# Nanobody design against a TubC docking domain protein

The target was a TubC N-terminal docking domain-containing protein from Desulfomonile tiedjei, possibly a single domain of it. The binder was a nanobody (VHH), numbered here sequentially rather than by an antibody scheme. All structures and binding effects were computed, and none was tested experimentally.

Target sequence: MGISLEEIIMERITGPGWVATRGVVRDPRSASSAEIEEAEQAMKNLAERGLVTLWRLILEHDGSQMLAAAKPGLQLDKDLEERGAWAKAELY

Starting nanobody: EVQLVESGGGVVQPGGSLRLSCVASRITYPLNFVAWYRQTPGNQRDWLATISSRGITNYADSVKGRFTVSRDNAKNTVYLQMNSLRPEDTALYYCRDQLTGYWGQGTLVTVSS

The site on the target spanned a stretch from Gly15 to Arg29 and another from Glu81 to Ala87. In the starting model, the binder's CDR1 and CDR2 lay mainly along the latter, while CDR3 reached both. Each round was compared with the baseline, meaning the best design up to that point.

## Round 1: N32S

With N32S, the binder's predicted engagement with the target was greatly impaired. Its CDR1 residue Asn32 had hydrogen-bonded to the backbone of target Gly84 and Trp86 and rested against Ala85 and Trp86. Serine's shorter reach may have cost some of this, but the variant had no reliable pose to inspect.

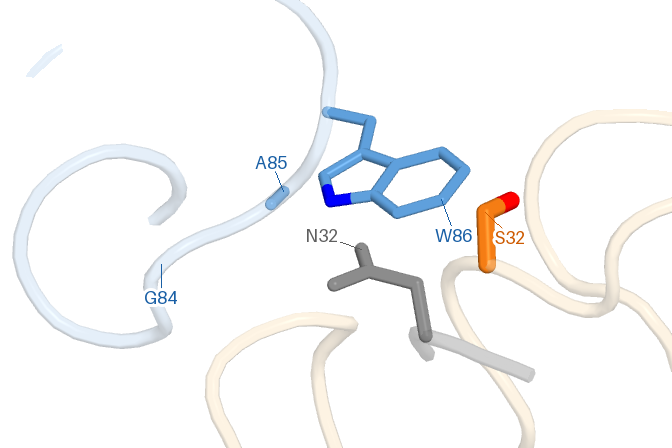
N32S beside target Gly84, Ala85 and Trp86, with the old side chain gray, the new one orange and target residues blue. Throughout, dashed lines are the polar contacts of just the one model drawn; some don't hold up in repeat predictions, and the text doesn't count them.

## Round 2: T100V and G101S

The T100V, G101S mutant showed sharply diminished binding in the prediction. Both CDR3 residues had only grazed the target, near Arg22 and Pro28. The swaps removed a hydroxyl and restricted a flexible glycine, possibly disturbing the loop, though the model was too uncertain to tell.

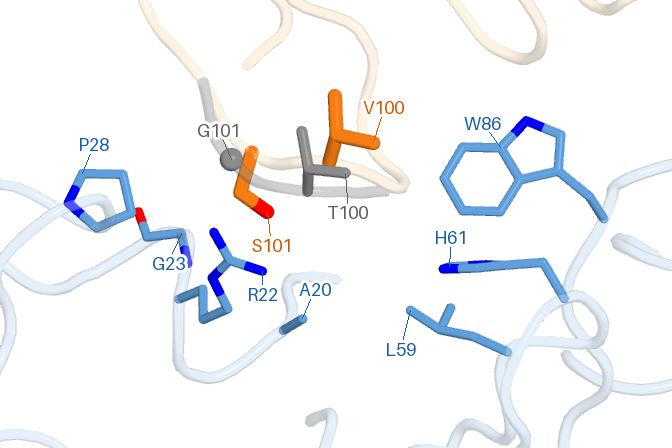
T100V and G101S near target Arg22, Gly23, Pro28 and Leu59.

## Round 3: N32S, R54K and L99F

Predicted binding deteriorated after N32S, R54K and L99F. Besides Asn32, these swaps replaced CDR2 Arg54, which bonded to the backbone of target Glu81 and Glu82, and CDR3 Leu99, which nestled against target Trp18, Ala85, Trp86 and Ala87. No dependable pose emerged, and nothing explained why the drop was smaller than for N32S alone.

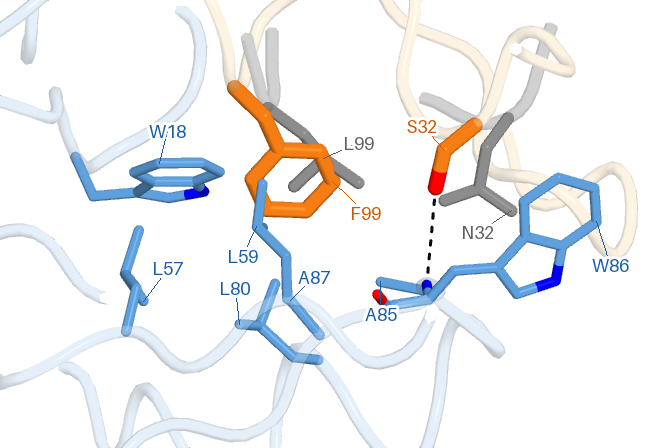
L99F and N32S with target Trp18, Ala85, Trp86 and Ala87.

## Round 4: N32F and G101F

Against N32F with G101F, the baseline was predicted to be by far the better binder. Phenylalanine could not make Asn32's side-chain hydrogen bonds, and a second ring replaced the tiny Gly101 near target Gly23. Lost bonding or crowding could have been responsible, but the complex was not modeled convincingly.

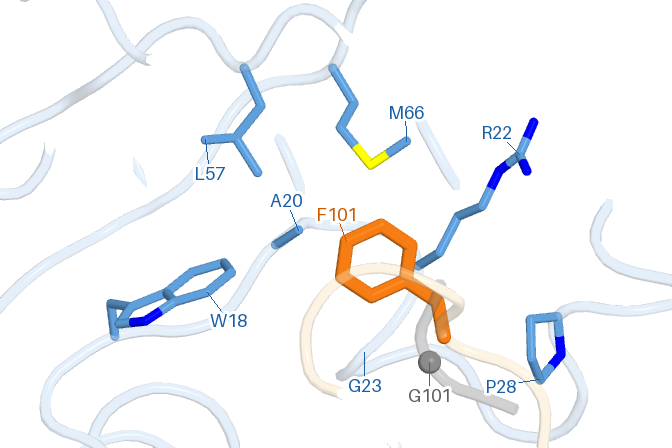
G101F near target Ala20, Arg22, Gly23 and Pro28.

## Round 5: L99G

The L99G variant was computed to bind much less tightly than the baseline. Glycine removed the side chain that had covered the target's nonpolar patch around Trp18 and Trp86. Although its placement was uncertain, an unfilled patch and a floppier CDR3 were plausible causes.

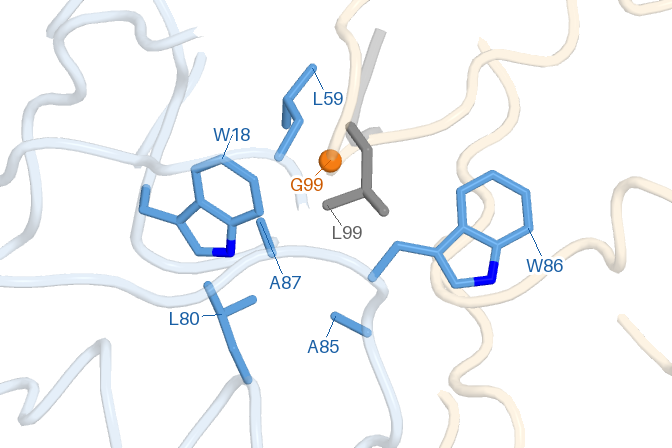
L99G facing target Trp18, Ala85, Trp86 and Ala87.

## Round 6: L99K and Y102R

Taking on L99K and Y102R severely impaired the binder's predicted engagement. Lysine put a charge where Leu99 had met nonpolar groups, and arginine replaced a CDR3 ring that had lain against target Pro28 and Arg29. Charge burial and repulsion from Arg29 were both possible, with no trustworthy pose to distinguish them.

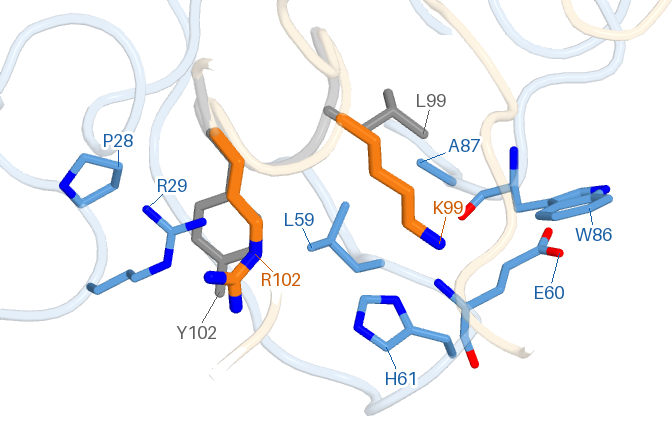
L99K and Y102R, overlaid on the earlier design's pose, near target Pro28, Arg29, Trp86 and Ala87.

## Round 7: P30S, S52K and S53L

For the P30S, S52K, S53L mutant, computed binding was heavily diminished. Binder Pro30 had leaned on target Trp86, while Ser52 and Ser53 had bonded to the backbone of target Arg83 and Gly84. Both hydroxyls were lost and a lysine arrived near Arg83, but the unsettled model implicated no single swap.

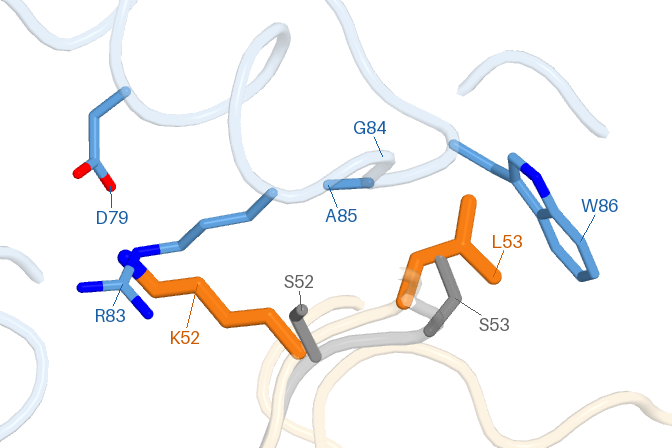
S52K and S53L, overlaid on the earlier design's pose, beside target Arg83, Gly84 and Trp86.

## Round 8: L99F

Modeled binding deteriorated after L99F alone. Phenylalanine kept the position hydrophobic and did less harm than glycine had, yet still gave no secure pose. Its broad, rigid ring may have fitted poorly beside target Trp18 and Trp86.

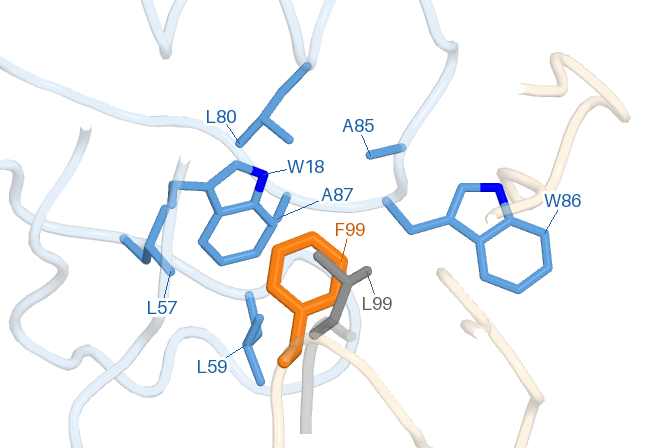
L99F among target Trp18, Leu59, Trp86 and Ala87.

## Round 9: I56L and G101N

With I56L and G101N, the prediction left the baseline far ahead. CDR2 Ile56 had rested on target Arg83, and the variant could not be placed with confidence. Every design replacing Gly101 had fared badly, hinting that the loop needed glycine there, though each also carried another swap.

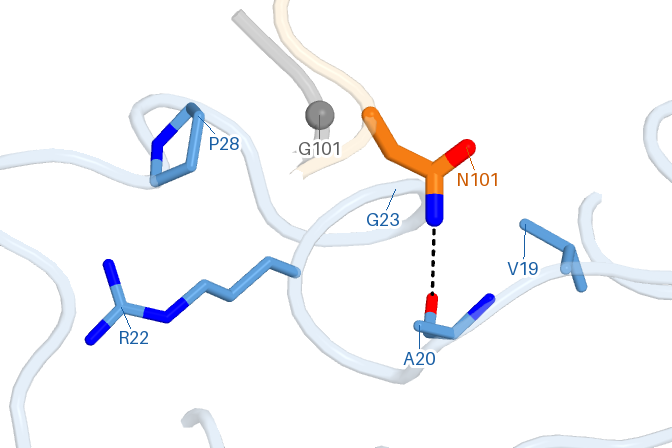
G101N near target Arg22, Gly23 and Pro28.

## Round 10: N32S and N58D

The N32S, N58D variant was predicted to bind much more tightly than the baseline, and replaced it. In CDR2, Asn58 had only brushed target Arg83, whereas the negatively charged Asp58 formed a salt bridge with it. Binder Ser32 lost the bond to target Gly84 but kept the one to Trp86 and the packing on Ala85 and Trp86. Binder Phe33 also gained contact with target Ala85, and Arg54 made a backbone-to-backbone bond with target Arg83.

Since N32S alone had done badly, N58D made the difference in this pairing. The salt bridge may have helped, although losing the asparagine or settling the neighboring contacts could also have mattered.

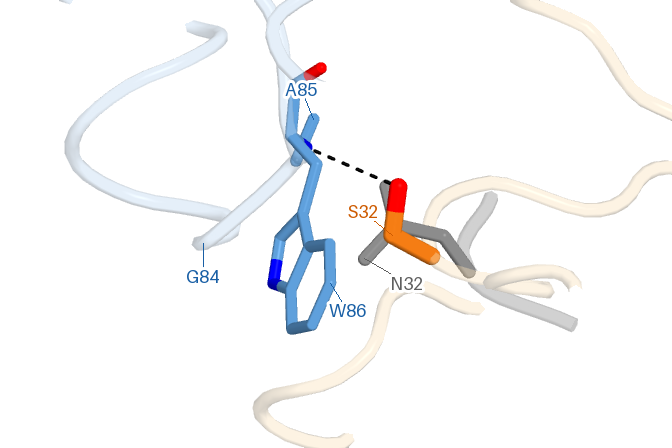
N32S beside target Gly84, Ala85 and Trp86.

## Round 11: S53K and R54K

Once the binder took on S53K and R54K, its expected engagement was strongly impaired. Lys53 lay against target Gly84 and Trp86 but lacked serine's hydrogen bond to Gly84, and Lys54 lost arginine's bond to Glu81. Contacts from binder Val2 to target Arg29 and from Phe33 to target Ala85 also disappeared, suggesting a wider shift.

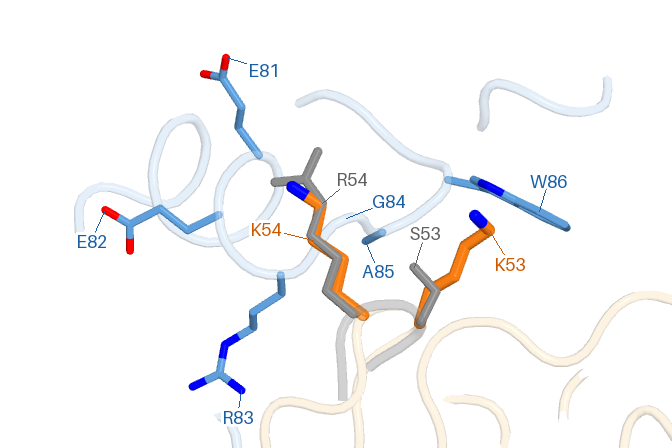
S53K and R54K along the target stretch from Glu81 to Trp86.

## Round 12: F33Y

The F33Y mutant showed enhanced predicted binding and became the baseline. This CDR1 ring packed against target Trp18, Leu80, Arg83 and Ala85 both before and after, so the contacts did not explain the gain. Tyrosine's hydroxyl may have suited the partly polar surroundings, but no new hydrogen bond appeared.

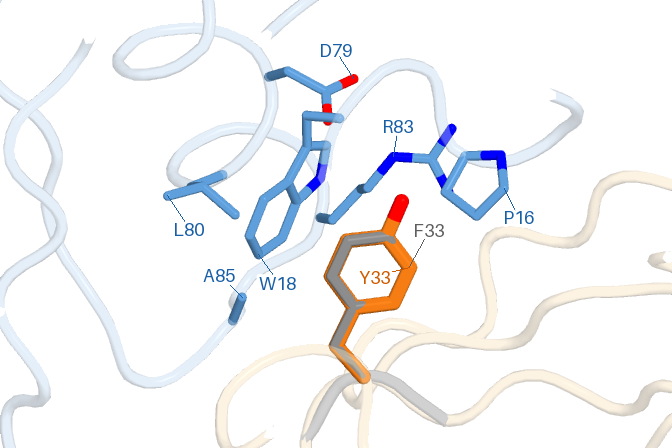
F33Y among target Trp18, Leu80, Arg83 and Ala85.

## Round 13: S53L and L99V

Computed binding deteriorated after S53L and L99V. Leu53 packed on target Gly84 and Trp86 and bonded to Gly84 through its own backbone, having no hydroxyl to offer. The shorter Val99 touched target Leu59 and Ala87 but no longer reached Trp18, Ala85 or Trp86. Either change could have contributed.

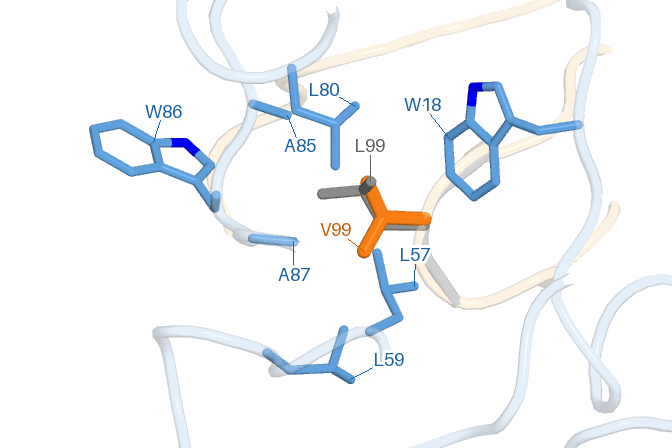
L99V among target Trp18, Leu59, Trp86 and Ala87.

## Round 14: R54K, D58T and Y102E

Compared with the R54K, D58T, Y102E variant, the baseline was much the stronger predicted binder. Lys54 added a bond to the backbone of target Glu81, and Glu102 formed a salt bridge with target Arg29. However, tyrosine's packing on Pro28 vanished, Thr58 only skimmed Arg83, and binder Ser32 lost its Ala85 contact and Trp86 bond. The new polar contacts evidently did not offset the combined losses.

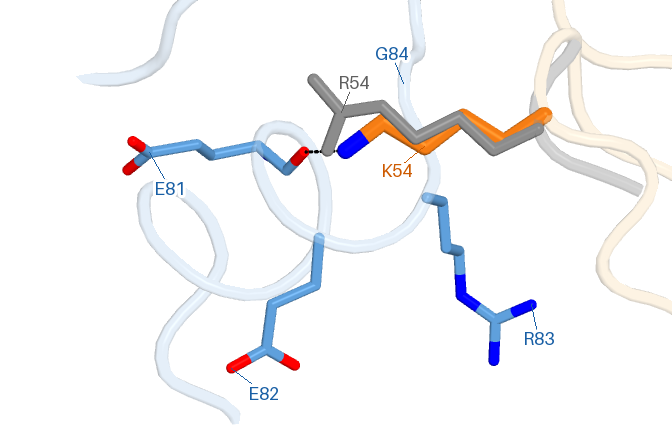
R54K beside target Glu81, Glu82, Arg83 and Gly84.

## Round 15: S53L

With S53L alone, the complex was modeled as less tightly bound than the baseline. Leucine made the same contacts with target Gly84 and Trp86 as in round 13, while binder Ser32 slipped off target Ala85. A small hydroxyl seemed to suit this stretch of backbone better than extra bulk. This swap could also have accounted for round 13, leaving the cost of L99V uncertain.

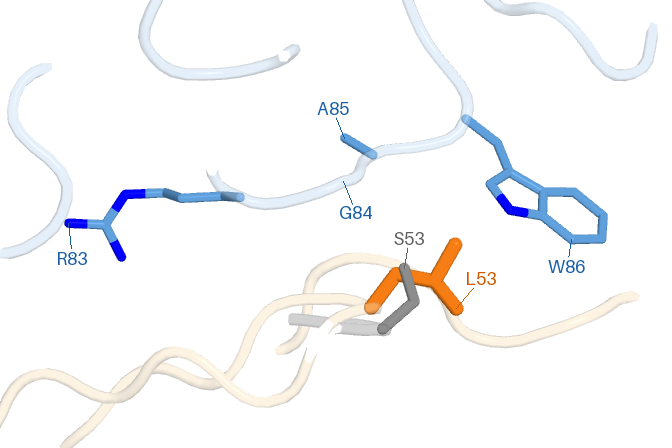
S53L beside target Arg83, Gly84, Ala85 and Trp86.

## Round 16: P30L, R54K and I56V

When the binder took on P30L, R54K and I56V, its predicted engagement was enhanced, and all three swaps were kept. Lys54 retained arginine's contacts with target Arg83 and Gly84 and added a bond to the Glu81 backbone. The smaller Val56 still rested on Arg83, while Leu30 had less contact with Trp86 than proline had. The added bond may have helped, but R54K had also appeared in poorer designs, and no swap could be credited individually.

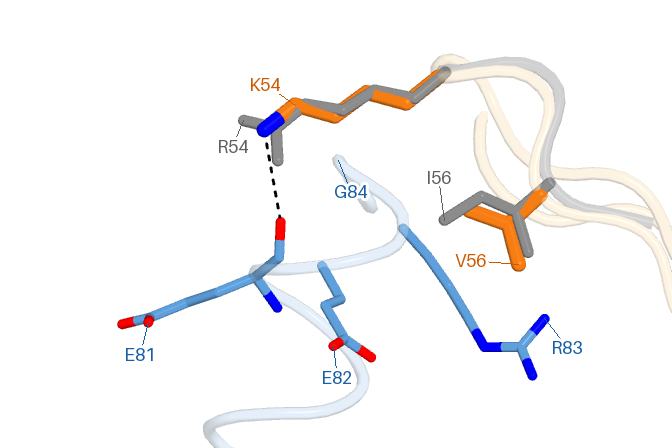
R54K and I56V beside target Glu81, Arg83 and Gly84.

## Round 17: S52R and Y102W

In the S52R, Y102W mutant, predicted binding was greatly diminished. Ser52 had bonded to and packed against target Arg83, and Tyr102 had covered Pro28 and Arg29, but neither larger replacement kept a stable contact. Binder Tyr33 and Lys54 also lost contacts with Arg83, and Val2 lost its bond to Arg29. Bulk at either position, or positive charge beside Arg83, may have displaced the nanobody.

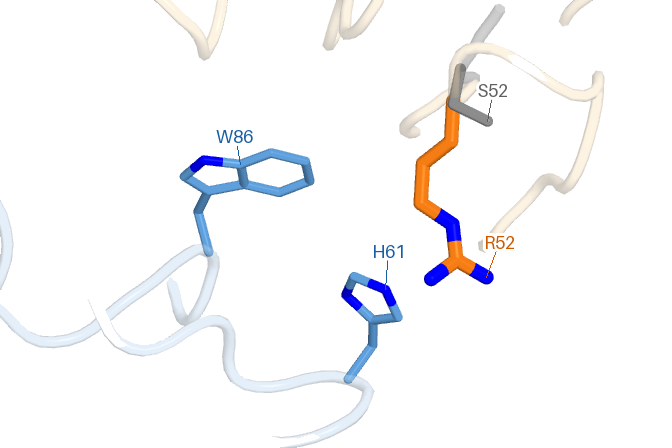
S52R with target His61 and Trp86, the old binder overlaid on the new pose.

## Round 18: D58S

Predicted binding remained comparable after D58S, and the baseline was retained. Ser58 gave up the salt bridge to target Arg83 and made no lasting target contact. An unfavorable approach between binder Asp46 and target Glu11 also disappeared, perhaps compensating. The bridge was therefore dispensable in this design, a caution against attributing all of round 10's gain to it.

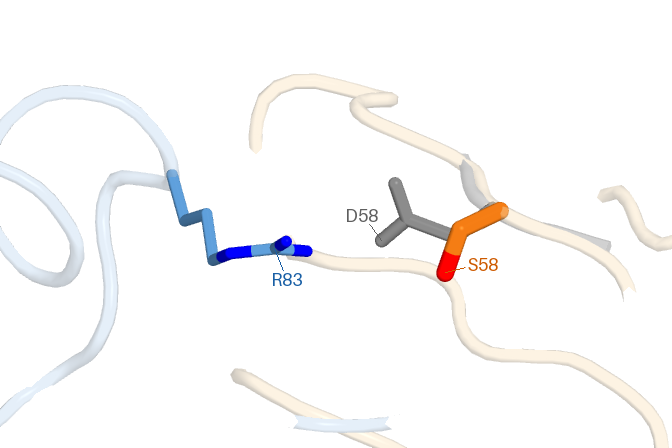
D58S beside target Arg83.

## The final design

The best design came from round 16 and carried P30L, N32S, F33Y, R54K, I56V and N58D. It had a confidently modeled interface and was predicted to bind far better than the starting nanobody.

Final nanobody: EVQLVESGGGVVQPGGSLRLSCVASRITYLLSYVAWYRQTPGNQRDWLATISSKGVTDYADSVKGRFTVSRDNAKNTVYLQMNSLRPEDTALYYCRDQLTGYWGQGTLVTVSS

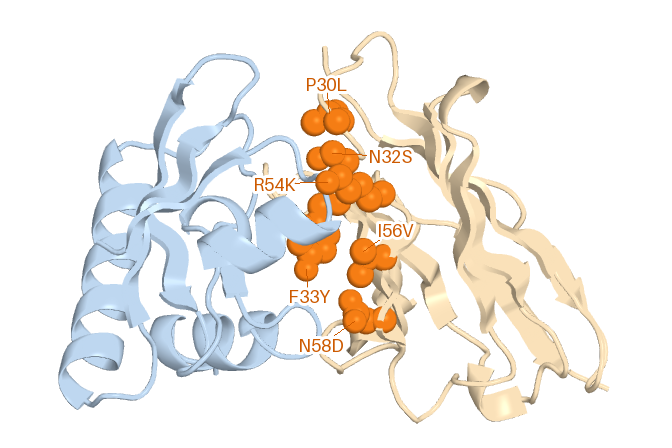
The final complex, with the target pale blue, the binder pale orange and side chains that differ from the start as orange spheres.

## What this target wanted from a binder

The predictions favored close contact with the target's Glu81 to Ala87 stretch, much of it through hydrogen bonds to backbone. Serines at binder positions 52 and 53 suited it, and every design with a larger residue at either did worse. Lys54 and Val56 fitted alongside Arg83, though their separate contributions were unknown. Aspartate at 58 paired with Arg83, but serine served about as well in the final design. Serine at 32 bonded to Trp86, yet was unfavorable as a lone swap.

Around target Trp18, the models preferred tyrosine to phenylalanine at binder position 33, and leucine to glycine or phenylalanine at 99. Binder Trp47 and Gln98 supplied further packing near target Pro16 and were never varied. Keeping Gly101 and Tyr102 near target Pro28 looked prudent, although both were only replaced in combination with other swaps.

The predictions argued for avoiding bulk at 52 and 53, a missing or oversized side chain at 99, and probably positive charge at any of the three. A new salt bridge did not secure better predicted binding when existing packing and hydrogen bonds were lost with it.